Engineer: The target is the high-potential iron-sulfur protein from Betaproteobacteria: MQTSRRQFMIVAASLASSAALLSKESQAAEMLSESDPTAQTLGYKENATKVDKAKFPKYQAGEACDNCSLYQGKAGAANGPCPIYAGKLVAAKGWCNAYVKKA

The starting nanobody, numbered sequentially, is: QVQLQESGGGLVQAGGSLRLSCAASGRISSLLFMGWFRQAPGKEREFVAAIIFIIGTINYADSVKGRFTISRDNAKNTVYLQMNSLKPEDTAVYYCAALMTTKRGRLSLYWGQGTQVTVSS

Folding the sequences together gives this model.
Amino acid sequence: MQTSRRQFMIVAASLASSAALLSKESQAAEMLSESDPTAQTLGYKENATKVDKAKFPKYQAGEACDNCSLYQGKAGAANGPCPIYAGKLVAAKGWCNAYVKKA
Amino acid sequence: QVQLQESGGGLVQAGGSLRLSCAASGRISSLLFMGWFRQAPGKEREFVAAIIFIIGTINYADSVKGRFTISRDNAKNTVYLQMNSLKPEDTAVYYCAALMTTKRGRLSLYWGQGTQVTVSS
């Protein structure tokens, strides 16, 4: 048992305050949503292994944003900008049908 | 073969305007994206503006919103970049880029040779 019930309630209230701050910043993070209309059209997944291969048969294992010619994230970063999505952040291990292997 | 030809670059004073054009030619089956990137000396190539043809949206980098306008010629595979209120920070080589499939169906990213834009103070 880590904490008493009263301390747990205090921690929960603090998390609720953090959730409110997240609401104010959700669009400022500029992270691409898989529900974005362009993302859906191009089959974007934050995890390349979850790509719908029946719909996007050109996907090959090993392809990901961090080895795509359009990706503008730094090496080793978890995410980075992509111009297809107006510079919104895409997951480095994600994929979409705009994938072009880095030369 | 697909070719992208840029034109319209040059030297302009701060506050001035330039209009870039990019014509895509060759065997084009499907055009997904056409737009502009720029690269200043010693910097990475950065996104400027694009038309996403699949859903008909236009995207701009924050640094150019309100000053630059991308448009297309509906009769041609040509896009234009109207650049107003130019700043010295806009100095770069501007590259046209197109993401498209050809007759063989392979999705590829094509680049133009670039056109220099120099904005003097």

Analyst: Every structure and outcome here comes from computation, not measurement.

Engineer: The first trial makes L99F, G105P and L109T in the binder's CDR3, with no reliable starting pose to show contacts. Do they compromise predicted binding?

Analyst: Yes, they do. The pose stays uncertain, so no substitution can be singled out.

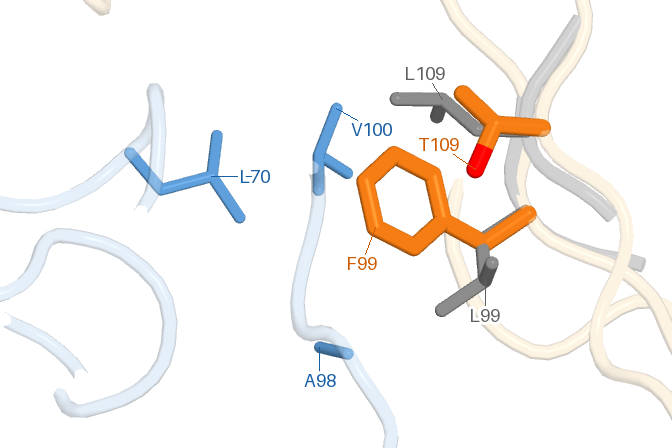
L99F and L109T near target L70, A98 and V100, with the old binder overlaid on the new pose, old side chains gray, new ones orange and target residues blue. Here and below, any dashes link polar atoms that lie close in one sampled model; a bond that most other predictions lack is treated as absent in the text.

Engineer: Assume L109F alone, again without known contacts. Is binding predicted to drop?

Analyst: Yes, it drops. The aromatic ring brings no dependable pose.

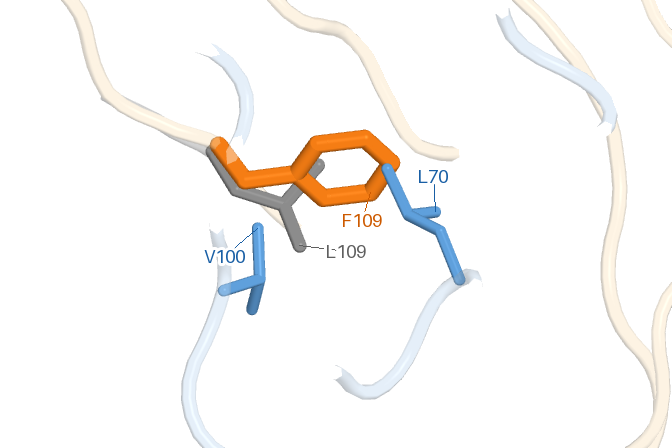
L109F, overlaid, near target L70 and V100.

Engineer: Is L109G, removing that side chain, predicted to bind more tightly than the start?

Analyst: No, more weakly. Neither enlarging nor removing the leucine helps, though no contacts explain why.

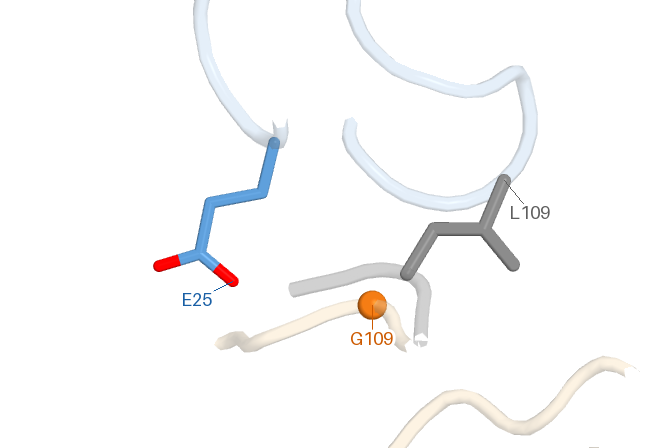
L109G, overlaid, near target E25.

Engineer: Is it correct that G105Y, at another position with unknown contacts, outperforms the start?

Analyst: No, predicted performance is on par, and the placement remains unresolved.

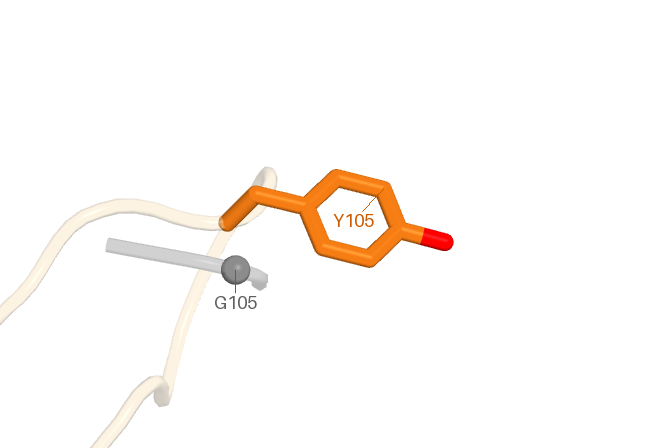
G105Y, overlaid, with no target residue close enough to draw.

Engineer: Does I52G in CDR2, with G105T and L107F, compromise predicted binding? None of these positions has an established partner.

Analyst: Yes. Without a trustworthy pose, the cause is unclear.

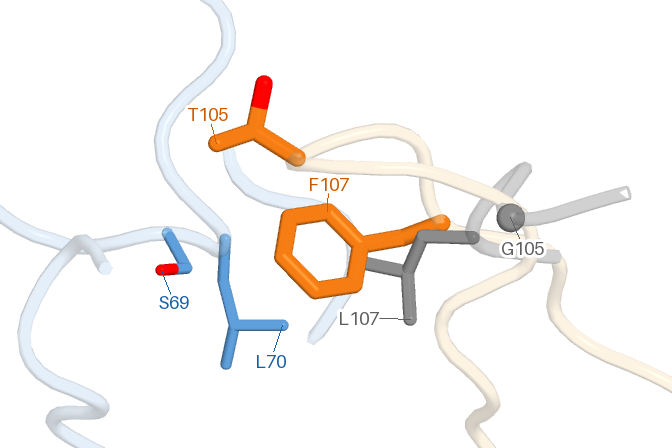
L107F and G105T, overlaid, near target S69 and L70.

Engineer: Assume L107N replaces that same CDR3 leucine. Is binding predicted to drop?

Analyst: No, it rises sharply, and this becomes the working design. A pose emerges in which binder N107 hydrogen-bonds to target K58 and the backbone of target N97 and Y99. Its amide can donate and accept hydrogen bonds, as leucine cannot, and probably anchors the loop.

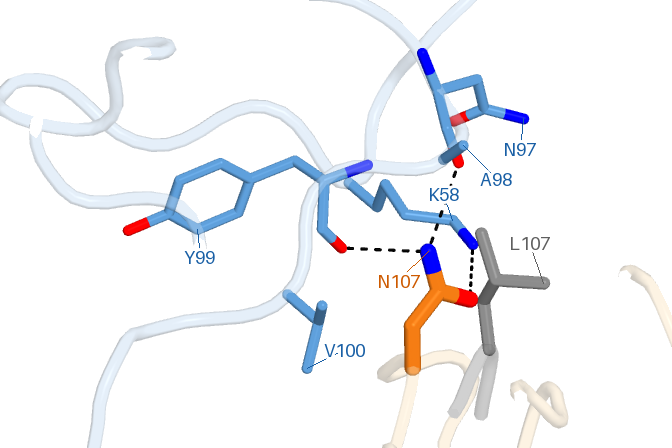
L107N with target K58, N97, A98, Y99 and V100.

Engineer: Take F33Y in CDR1, I55P in CDR2 and L109I. The old residues touch, respectively, target I84, T38 and T41, and L70 and V100. Is predicted binding tighter?

Analyst: No, weaker. Y33 keeps target I84, but P55 loses T38 and I109 loses V100. Binder F47 gains target A86, while binder I54 loses L42 and binder N59 loses its bond to P83. Thinner packing may contribute, but the substitutions can't be separated.

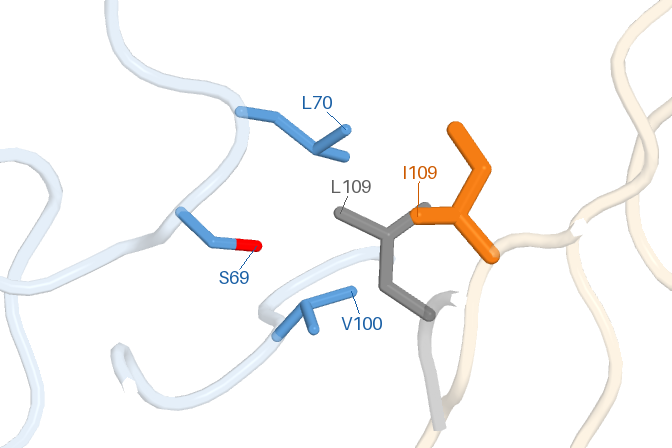
L109I with target S69, L70 and V100.

Engineer: In CDR2, N59 hydrogen-bonds to the backbone of target P83 and I84 and rests against A86. Does N59I outperform the working design?

Analyst: No, it is predicted to underperform. Isoleucine contacts target I84 and A86 but cannot form those bonds. That likely outweighs a new bond from binder T101 to target K58.

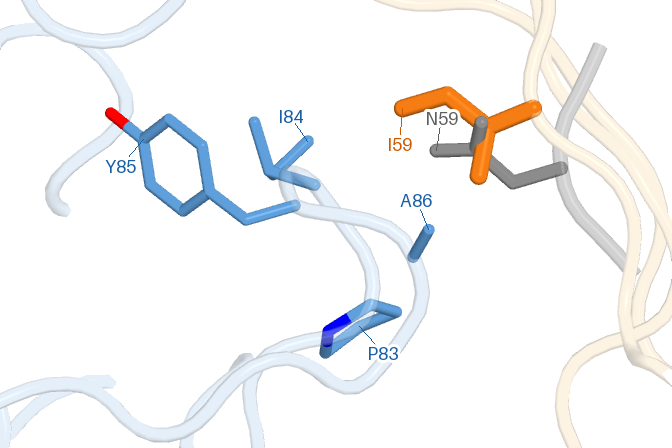
N59I with target P83, I84, Y85 and A86.

Engineer: Binder N107 bonds to target K58 and the N97 and Y99 backbone. Does N107D compromise predicted binding?

Analyst: Yes, severely. Aspartate forms a salt bridge with K58, but the backbone bonds vanish, as does the bond from binder G105 to K58. The site apparently needs asparagine's hydrogen-bond donor more than a complementary charge.

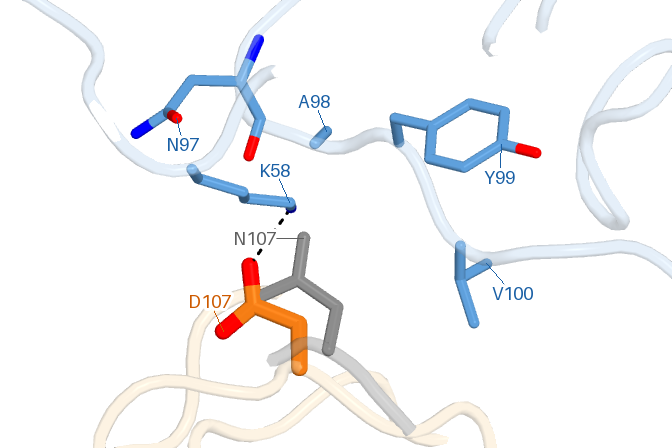
N107D with target K58, N97, A98, Y99 and V100.

Engineer: Binder L99 lies against target A98 and V100. Assuming L99I, is binding predicted to drop?

Analyst: No, it stays level, so leucine remains. Isoleucine trades target A98 for L70, and binder L109 loses target V100. It looks like an even exchange of nonpolar contacts.

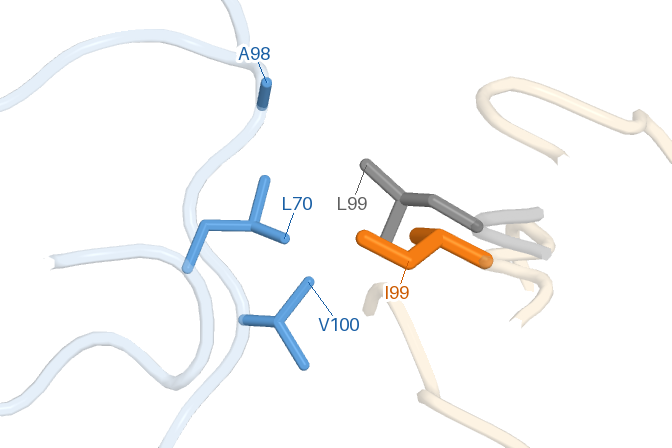
L99I with target L70, A98 and V100.

Engineer: Binder I52 touches target I84. Does I52F bind more tightly?

Analyst: No, predicted binding is weaker. The ring keeps I84 and reaches target L42, but binder I54 loses L42. The extra bulk may displace a neighbour.

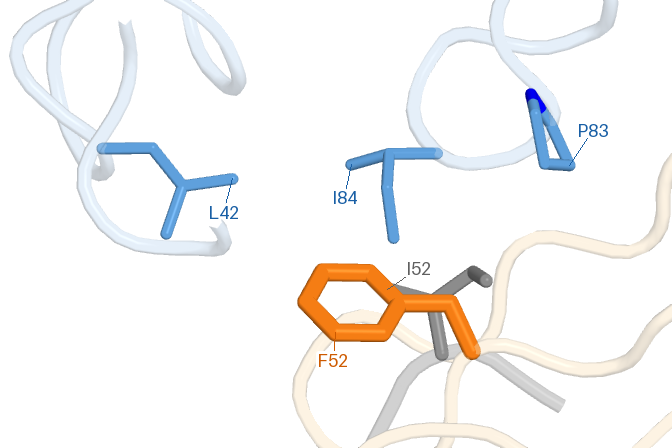
I52F with target L42, P83 and I84.

Engineer: Back at L99, beside target A98 and V100, is L99V predicted to outperform the working design?

Analyst: Yes, and it is carried forward. Valine contacts target L70 and V100, and binder L109 loses V100, just as with isoleucine. Here, though, binder I55 also gains target L42. The smaller side chain may let the surfaces settle together better.

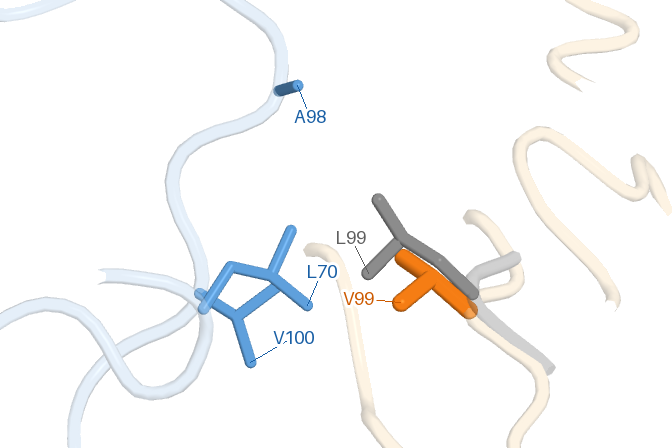
L99V with target L70, A98 and V100.

Engineer: Consider L32F and F33W in CDR1, with T102D in CDR3. Of the old residues, only F33 has a steady partner, target P83. Do they compromise predicted binding?

Analyst: No, they improve it, and all three join the working design. F32 meets target N97 and A98, W33 spans P83 and I84, and D102 has no lasting contact. Binder F47 gains target A86, and binder N107 gains V100 and a bond to the A98 backbone. Binder I52, I55 and N59 each give up a contact. Broader aromatic coverage is a plausible reason, but no substitution is isolated.

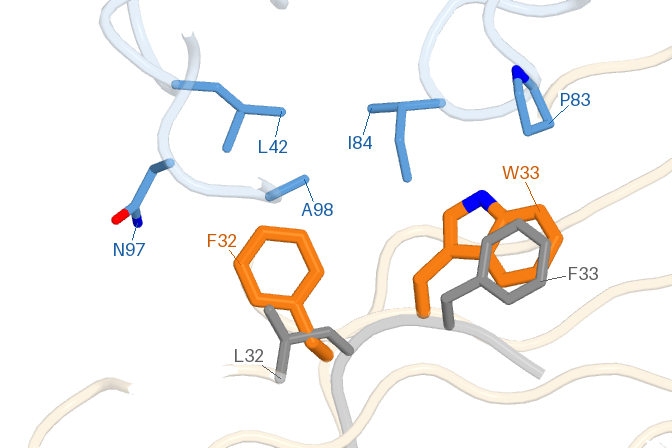
F33W and L32F with target L42, P83, I84, N97 and A98.

Engineer: Assume I54V, G56D and I58T in CDR2. I54 grazes target L42 and N97, and the others have no regular partner. Is binding predicted to drop?

Analyst: No, it holds level, and they aren't kept. V54 only brushes L42, while D56 and T58 stay unengaged, so these positions probably contribute little.

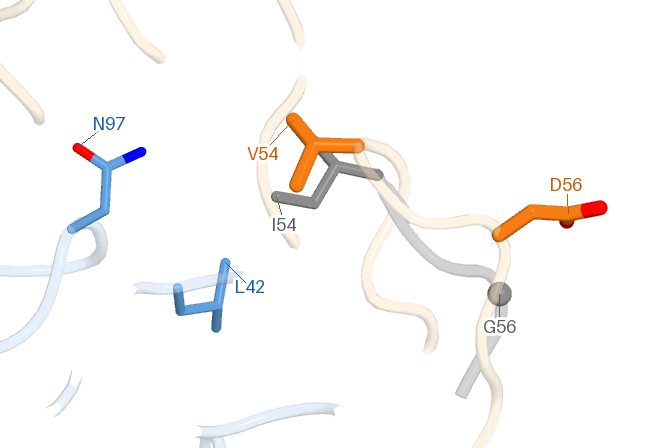
I54V and G56D with target L42 and N97.

Engineer: In CDR3, R106 bonds to the target's K58 backbone and forms a salt bridge with E63. Is R106W predicted to bind more tightly?

Analyst: No, binding is essentially unchanged, so arginine stays. Tryptophan loses both interactions and just skims target Q60. The contacts don't explain the tie, though exposed salt bridges often add little in water.

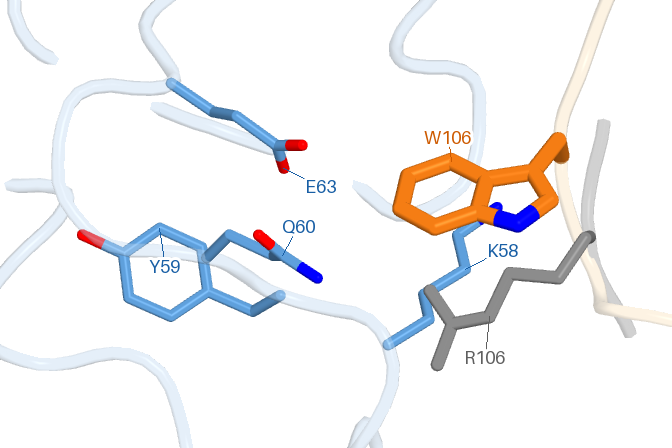
R106W with target K58, Y59, Q60 and E63.

Engineer: Does combining I52V, I54L and N107G outperform the working design? I52 lightly touches target T38 and I84, and I54 grazes L42 and N97. N107 bonds to the target's N97, A98 and Y99 backbone and contacts V100.

Analyst: No, it is predicted to do far worse, and the pose changes. G107 bonds through its backbone to target T41 and N97, V52 brushes A86, and L54 has no steady partner. Losing the amide anchor would fit the N107D result, although the other substitutions may contribute.

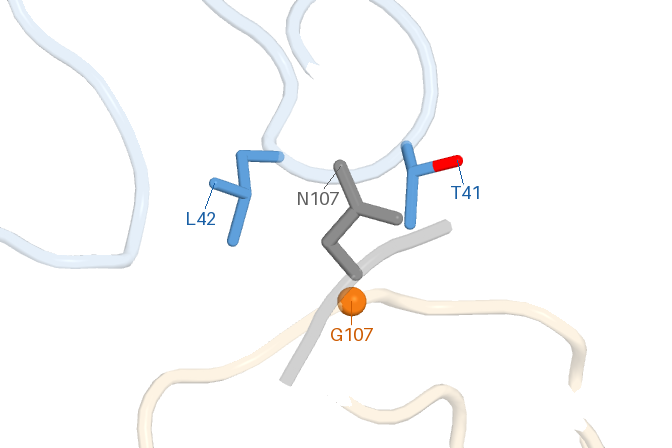
N107G, overlaid, near target T41 and L42.

Engineer: Do F32Y, V99L and G105D compromise predicted binding? F32 touches target N97 and A98, V99 touches L70 and V100, and G105's backbone bonds to K58.

Analyst: Yes, greatly. Y32 adds target L42 and a hydrogen bond to N97, L99 trades L70 for A98, and D105 scarcely reaches K58. Binder T101 and N107 gain bonds to target K58, and binder L109 regains V100. However, binder W33 loses target P83, and N107 loses its A98 bond and V100 contact. Undoing L99V probably costs something, and replacing the flexible glycine may distort CDR3, but the shares are unknown.

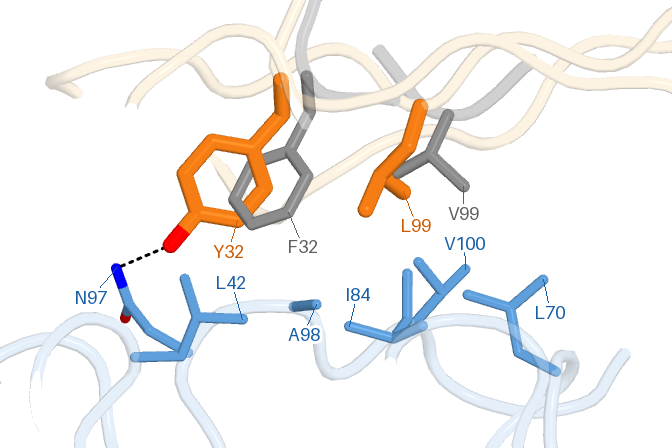
F32Y and V99L with target L42, L70, I84, N97, A98 and V100.

Engineer: Which design comes out best overall?

Analyst: The one carrying L32F, F33W, L99V, T102D and L107N, with a confidently modelled interface and far better predicted binding than the start: QVQLQESGGGLVQAGGSLRLSCAASGRISSLFWMGWFRQAPGKEREFVAAIIFIIGTINYADSVKGRFTISRDNAKNTVYLQMNSLKPEDTAVYYCAAVMTDKRGRNSLYWGQGTQVTVSS

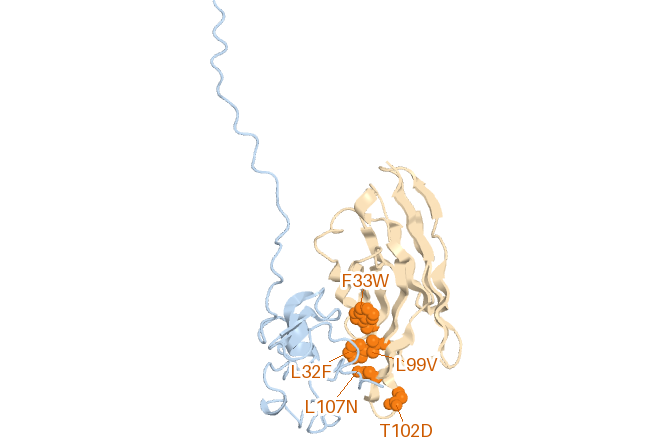
The final complex, with the target pale blue, the binder pale orange and side chains that differ from the start as orange spheres.

Engineer: What does this target want from a binder?

Analyst: The predictions favor neutral amides that bond to its backbone: above all binder N107 against target N97 to Y99, and also binder N59 against target I84. Around them, they favor nonpolar packing, with a small V99 against target L70 and V100, and L109 against S69 and L70. Aromatic F32 covers target N97 and A98, and W33 covers P83 and I84, though their benefit appears only together with T102D. Framework F37 and F47 add to the cover on target P83, and binder I55 meets target T41.

Binder positions 54, 56, 58 and 106 appear tolerant. The predictions argue against aspartate or leucine at 107, isoleucine at 59 and phenylalanine at 52, and suggest caution in replacing G105, whose backbone bonds to target K58.